# Editing a nanobody against a heavy metal-associated plant protein

The starting design was a 121-residue nanobody modelled against heavy metal-associated isoprenylated plant protein 16-like, from Lamiales. Nothing here was made or measured: all structures and binding effects were computed.

Target sequence: MKQKIVIKVSMNDEKSRSKALKISVCVSGVESAALTGGGKNQVEVVGEGIDAVELTRRLRKNVAYAELVSVGEGKKEAP

Starting nanobody: QVQLQESGGGLVQAGGSLRLSCAASGRISSAAAVGWYRQAPGKERELVATIYRDGDIDYADSVRGRFTIARDNAKNTVYLQMNSLNPEDTAVYYCNAEIYDSEADKFVFYWGQGTQVTVSS

Predicted structure:
């Protein structure tokens, strides 16, 4: 089953947000990534076998303060 | 919806050169960024090069000075010129486009299917 992981990142410009997405799509198991939230300050990734702690650590190290918000099931929506 | 198709991969001897192309079915001039990634067997996907809408370019340290990314908006194509190749460059290379839809206020990500580059010693 696919995972959906949400990480809040303290990003304040377009280049930081783009950098966060680039880092996210490079993490093992990530199939897609998006920015969400009112300020586009949340990174959502979907995939399988994702190490959410490692993803958060890379964002924190390379982008800005980052906090793991949720880890859930990102499966195709059932009827 | 944008479709991306990579080409130009193949087998090359160490020290050689290859030029990868990524043809897009939609306008890439509106993309926030267009780039190349690579993934070797058993390794994570790695950013290789990206070119932003404003023309800024960023390279991974491992390819800086050897690889050149270029965008041809008239042909709707992005290129990766790879020089001085070594066996560690062996990977499947993927094109990616990050298109920001201002009406939907979200990024839309498009990936190609990949092209194999193999560098023999």
């Amino acid at each position: 089953m696919k995972q959906k992981i949400v990480i809040k990142v303290s990003m304040n410009d377009e280049k930081s947000r783009s950098k966060a997405l680039k880092i996210s799509v490079c993490v093992s198991g990530v199939e897609s990534a998006a920015l969400t939230g009112g300020g586009k300050n949340q990174v959502e990734v979907v995939g399988e076998g994702i190490d959410a702690v490692e993803l958060t650590r890379r964002l924190r190290k390379n982008v800005a303060y980052a906090e793991l918000v949720s880890v859930g099931e990102g499966k195709k929506e059932a009827p | 919806q944008v479709q991306l198709q990579e080409s130009g991969g193949g087998l090359v001897q160490a020290g050689g050169s290859l030029r990868l192309s990524c043809a897009a079915s939609g306008r890439i001039s509106s993309a926030a960024a267009v780039g190349w990634y690579r993934q070797a067997p058993g390794k994570e996907r790695e950013l290789v090069a990206t070119i932003y809408r404003d023309g800024d370019i960023d390279y991974a340290d491992s390819v800086r000075g050897r690889f050149t990314i270029a965008r041809d908006n008239a042909k709707n194509t992005v290129y990766l010129q790879m020089n001085s190749l070594n066996p560690e460059d062996t990977a499947v290379y993927y094109c990616n486009a990050e298109i920001y839809d201002s009406e939907a206020d979200k990024f839309v990500f498009y990936w190609g299917q990949g092209t194999q580059v193999t560098v023999s010693s």

Numbering runs sequentially along each chain, without an antibody scheme.

The nanobody lay along a target helix. Its CDR2 residues Y52, D54 and D56 met target K15, its L47 and T50 rested against target K22, and its CDR3 residue E98 reached target S18 and K22. Framework residues Y37 and W111 covered target V25, while binder E44 paired with target R58. The CDR3 phenylalanines F107 and F109 spanned target L21 and the neighbouring strand.

## D105Y and F107G

The first variant changed two CDR3 residues. D105 had formed a salt bridge and a backbone hydrogen bond with target K40, and F107 had leaned on target L21 and L35.

I'd call the pair neutral for predicted binding, and the starting design stayed. Y105 and G107 only grazed the target strand, suggesting that the lost contacts were dispensable in this design.

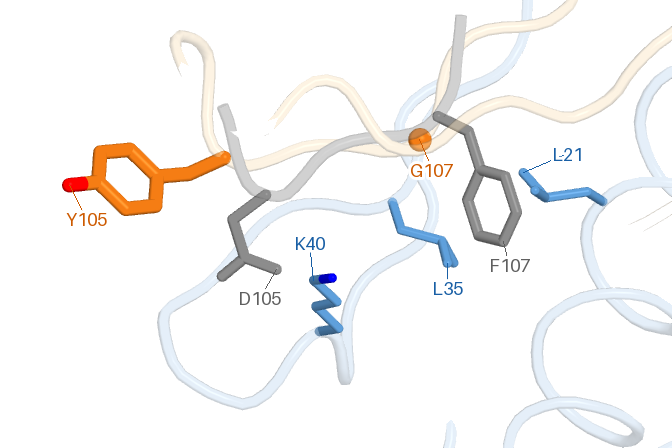
F107G and D105Y beside target L21, L35 and K40, with old side chains gray, new ones orange and target residues blue. Throughout, dashed lines are the polar contacts of just the one model drawn; the text follows the consensus of the predictions, so the two can differ.

## D54Q, D56S, E98Y and F109W

Binder D54 and D56 had formed salt bridges with target K15. In CDR3, E98 had bonded to target S18 and K22, and F109 had covered target L21 and A33.

Binding-wise, this variant was predicted to be severely impaired relative to the starting design. It could not be placed reliably, so its contacts were unknown. Removing three acids that faced lysines may have been costly, although no single edit could be blamed.

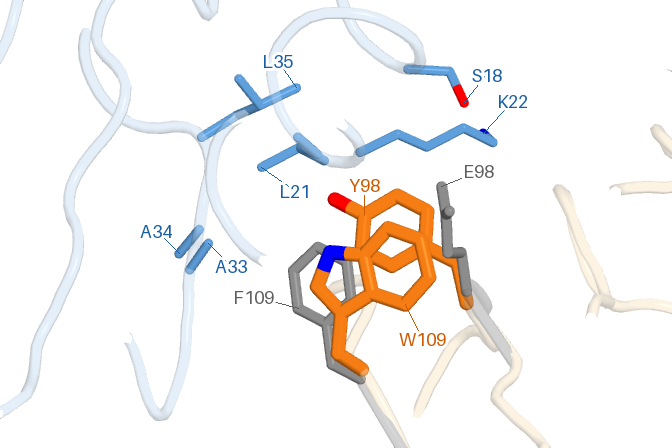
E98Y and F109W, laid onto the earlier pose, near target S18, L21, K22 and A33 to L35.

## D54L and D105F

Hydrophobic residues replaced two binder aspartates, the partners of target K15 and K40 respectively.

On this prediction, the edits would make binding weaker, and they were dropped. No dependable arrangement of the complex emerged to explain why. Greasy side chains might have been poor neighbours for the charged lysine tips.

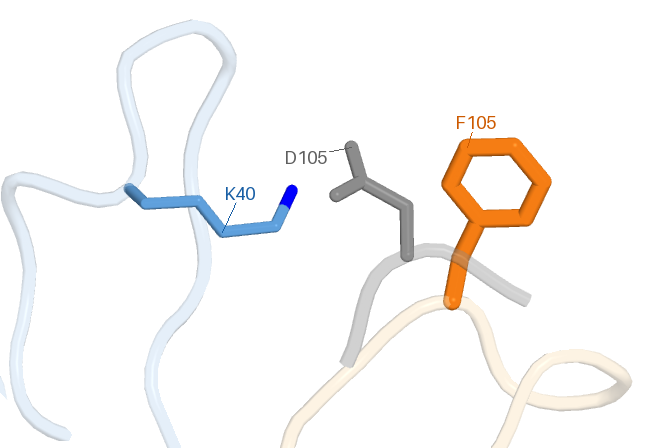
D105F, superimposed on the earlier pose, with target K40.

## T50W, Y52S, D54Q and F107I

In CDR2, T50 had touched target K22, while Y52 and D54 had engaged target K15. Binder F107 had rested on target L21 and L35.

The variant's predicted affinity was roughly maintained, leaving the starting design in place. W50 lay against target S18 and K22, and I107 made a backbone hydrogen bond with target L35. S52 had no steady partner, and Q54 only brushed target E14. Binder D56 and E98 lost their salt bridges, but binder D58 picked up target K22, so gains may have offset losses.

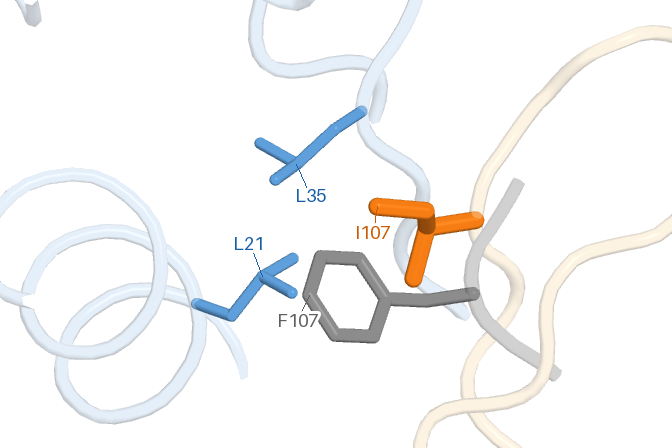
F107I beside target L21 and L35.

## D56E

This edit lengthened a CDR2 acid that had paired with target K15.

Set against the starting design, the variant's computed affinity came out about even, and the edit was not kept. E56 preserved the salt bridge and nestled against the lysine, while binder K106 gained contact with target A34. A flexible lysine could probably accommodate either acid length.

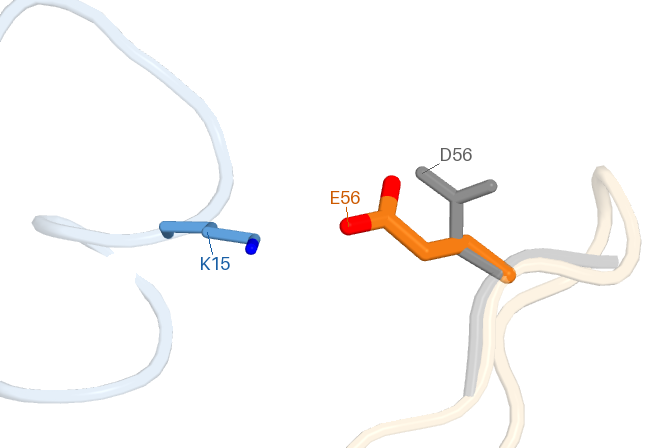
D56E and target K15, with the old binder laid onto the new pose.

## A33L, T50K, D56M and F107A

Binder A33, in CDR1, had skimmed target K22, which binder T50 also contacted. D56 had paired with target K15, and F107 had covered target L21 and L35.

With these edits applied, binding was expected to fall sharply, so none was retained. The variant found no convincing position on the target. One possibility was that added bulk and positive charge near target K22 disturbed its place in the interface.

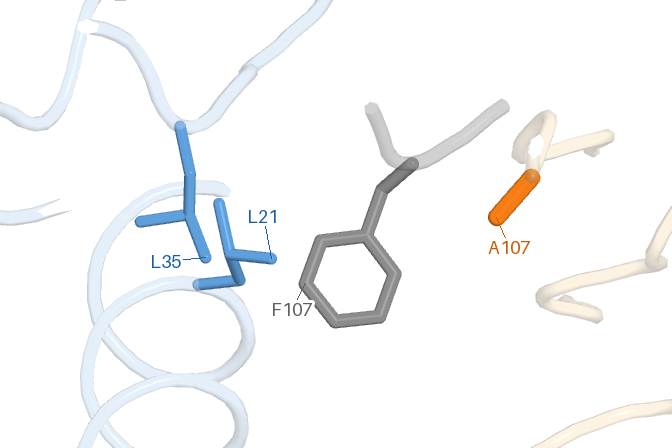
F107A, overlaid on the earlier pose, with target L21 and L35.

## T50W, E98W, F107W and F109L

Binder T50 and E98 had both met target K22, with E98 also bonding to target S18. The two binder phenylalanines had shared target L21.

I'd call this set a loser for predicted binding against the starting design. Its placement was too uncertain to read contacts from. Three tryptophans may have crowded the helix, and one of them removed the acid serving target K22.

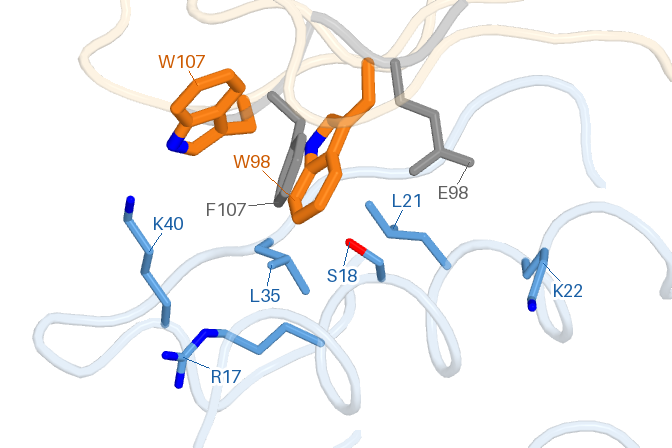
E98W and F107W among target R17, S18, L21, K22, L35 and K40.

## D54N and D56N

Both CDR2 aspartates that had paired with target K15 became neutral amides of similar size.

Binding-wise, the variant was essentially unchanged in the prediction, and the starting design remained. Neither asparagine held a steady contact, while framework R45 gained a hydrogen bond to the backbone of target V30. The two salt bridges therefore seemed either modest contributors or readily compensated.

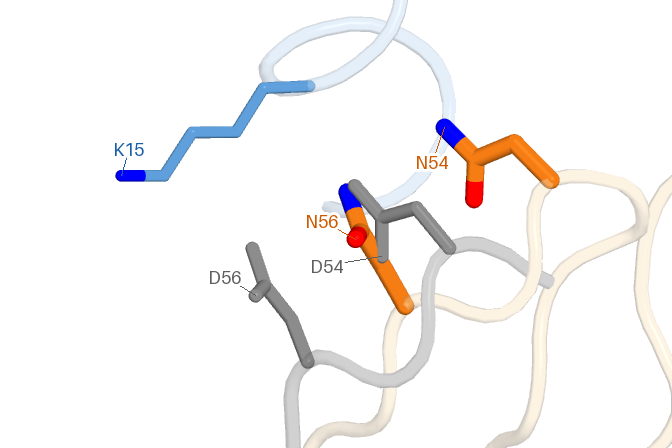
D54N and D56N near target K15.

## E98D, A104L, F107Y and F109L

All four edits lay in CDR3. E98 had engaged target S18 and K22, and A104 had lacked a steady partner. F107 had touched target L21 and L35, and F109 target L21 and A33.

On this prediction, the combination would make binding stronger, and it became the best design so far. D98 kept both polar interactions, Y107 hydrogen-bonded to target E14, L109 stayed on target L21, and L104 made no lasting contact. Binder A32 also reached target E14, and binder Y37 bonded to the backbone of target K22. The gain could not be assigned to any one edit.

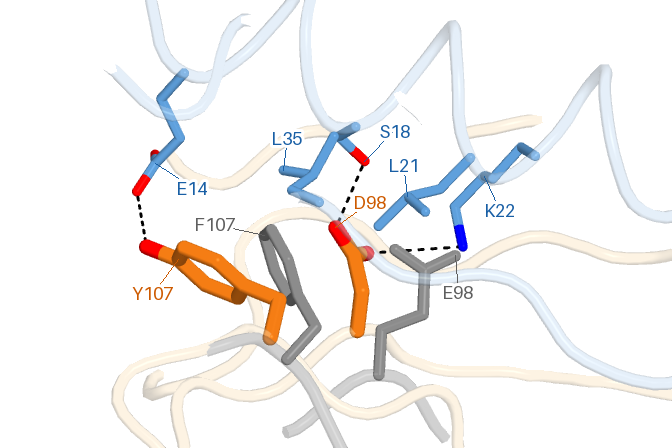
E98D and F107Y with target E14, S18, L21, K22 and L35.

## G35T and Y52I

G35, in CDR1, had lain just within reach of target K22, and Y52, in CDR2, had leaned on target K15.

The variant's predicted affinity decreased greatly from the best design so far, and both edits were discarded. With no trustworthy model of the complex, the cause stayed open. Threonine may have taken space that target K22 needed, or isoleucine may have fitted poorly.

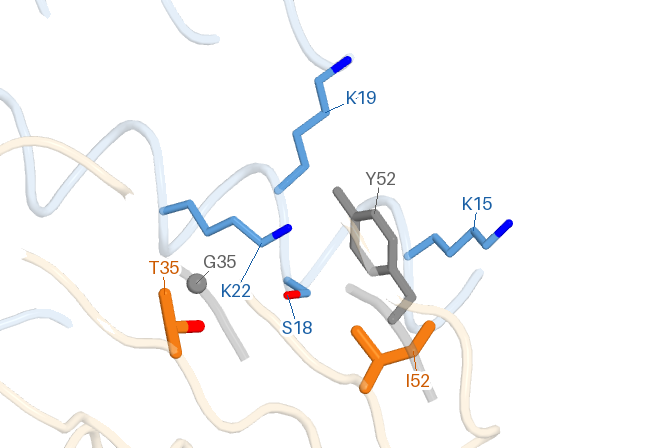
G35T and Y52I near target K15, S18, K19 and K22.

## A32L and D98E

Binder A32, in CDR1, had touched target E14. Binder D98, here returned to glutamate, had bonded to target S18 and K22.

Set against the best design so far, the modelled affinity came out ahead, and both edits were carried forward. L32 stayed against target E14. E98 kept the polar bonds and added packing against target S18 and L21. The larger side chains may have filled the interface better, even though binder Y37 and R45 lost hydrogen bonds to the target backbone.

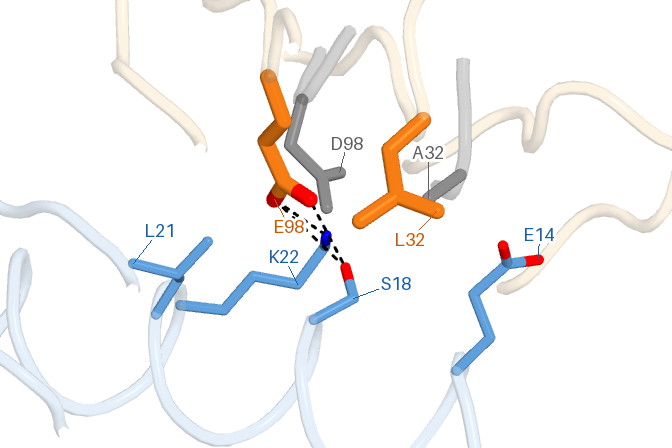
A32L and D98E beside target E14, S18, L21 and K22.

## D56S

Binder D56 had lain against target K15 and formed a salt bridge with it.

With serine there, binding was expected to stay about flat, so aspartate was retained. S56 hydrogen-bonded to the same lysine, and binder R45 regained its bond to the backbone of target V25. Charge at this position again appeared optional.

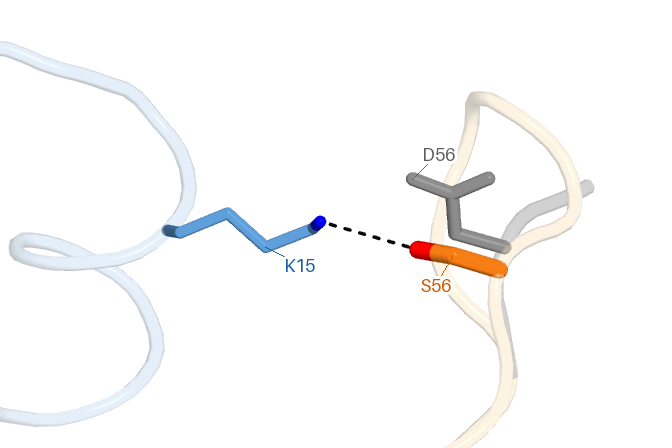
D56S next to target K15.

## A33G

This CDR1 edit removed the methyl group of a residue that had only grazed target S18 and K22.

I'd call A33G a winner for predicted binding, and it joined the best design so far. G33 touched the same residues just as lightly, but other contacts grew. Binder T50 hydrogen-bonded to target K22, Y52 reached target K19, and R45 bonded to the backbone of target V25. Extra room or backbone freedom probably let the nanobody settle against the helix.

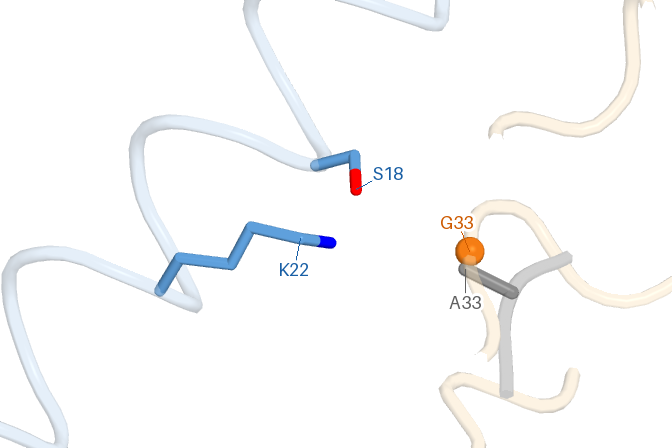
A33G facing target S18 and K22.

## Y107W

By this stage, binder Y107 lay against target L35 and K40, sharing a backbone hydrogen bond with the leucine.

Binding-wise, the tryptophan variant was predicted to be impaired, and tyrosine stayed. W107 kept the same contacts. Binder Y100 lost touch with target K40, while binder K106 and L109 gained target A34 and V25 respectively. These mixed changes did not clearly explain the decline.

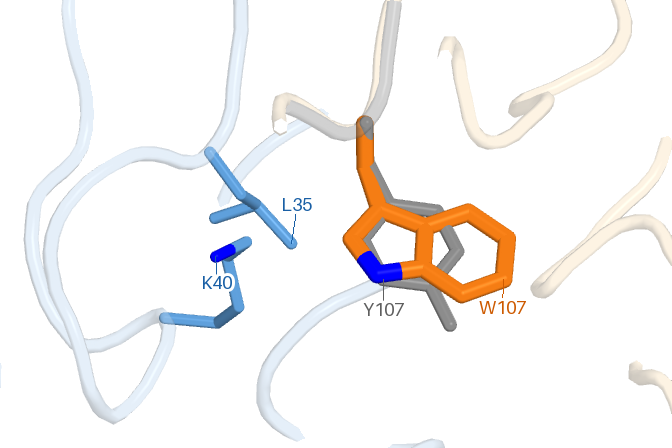
Y107W with target L35 and K40.

## L109V

Binder L109, in CDR3, had rested on target L21.

On this prediction, L109V would make binding stronger, and it was adopted. Although smaller, V109 contacted target L21, V25 and A33, and its backbone hydrogen-bonded to that of the alanine. Valine favors extended conformations, so it may have helped CDR3 lie closely alongside the target strand.

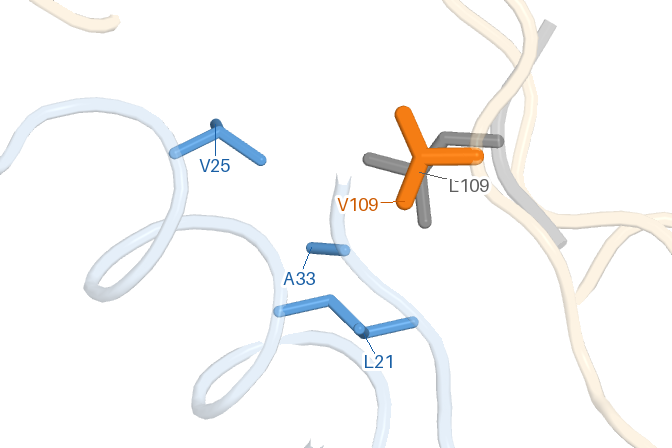
L109V among target L21, V25 and A33.

## N96W

N96, at the base of CDR3, had made only glancing contact with target V25.

The variant's computed affinity decreased steeply from the best design so far, and the edit was rejected. W96 pressed against target K22, and binder E98 lost its salt bridge to that lysine. The large ring probably disrupted the pairing, and new framework contacts with target C26 and V30 apparently could not compensate.

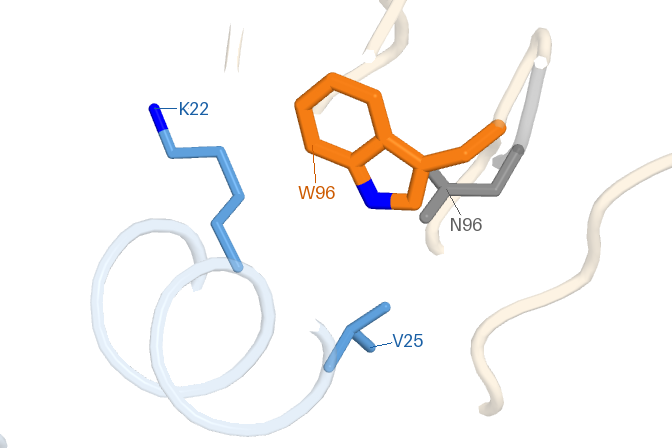
N96W beside target K22 and V25.

## The design with A32L, A33G, A104L, F107Y and F109V

The L109V variant was the overall best. It carried five net edits, had a confidently modelled interface, and was predicted to bind far better than the start.

Final nanobody: QVQLQESGGGLVQAGGSLRLSCAASGRISSALGVGWYRQAPGKERELVATIYRDGDIDYADSVRGRFTIARDNAKNTVYLQMNSLNPEDTAVYYCNAEIYDSELDKYVVYWGQGTQVTVSS

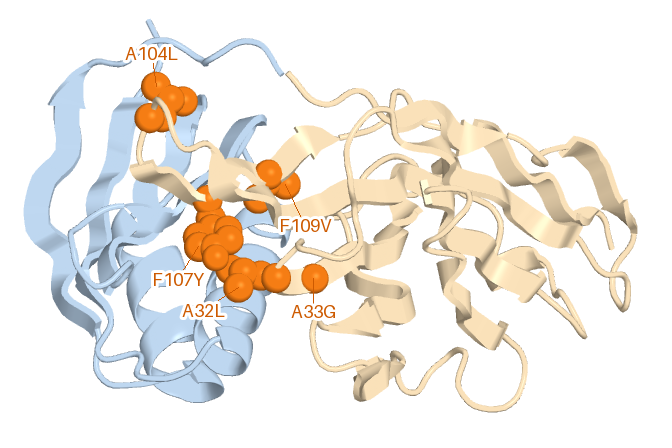
The final complex, with the target pale blue, the binder pale orange and side chains that differ from the start as orange spheres.

## What this target wants from a binder

The predictions favored a close fit along the target helix, with an acid for target K22. Every improvement had glutamate or aspartate at binder position 98, and the one variant that lost this salt bridge without apparent cost gained another through binder D58. Nearby, glycine was favored at binder position 33, and the best design kept the small G35 and N96.

Along the target strand, the favored arrangement was backbone pairing through binder Y107 and V109. Tyrosine did better than tryptophan at the first site, and valine better than leucine at the second, where it met the hydrophobic patch of target L21, V25 and A33. Framework Y37 and W111 also covered target V25. Binder L32 and L104 arrived alongside other edits, so their individual value remained unknown.

The predictions were more tolerant around target K15, where neutral polar residues could replace binder D54 and D56. They argued chiefly against crowding target K22 or leaving it without an acidic partner.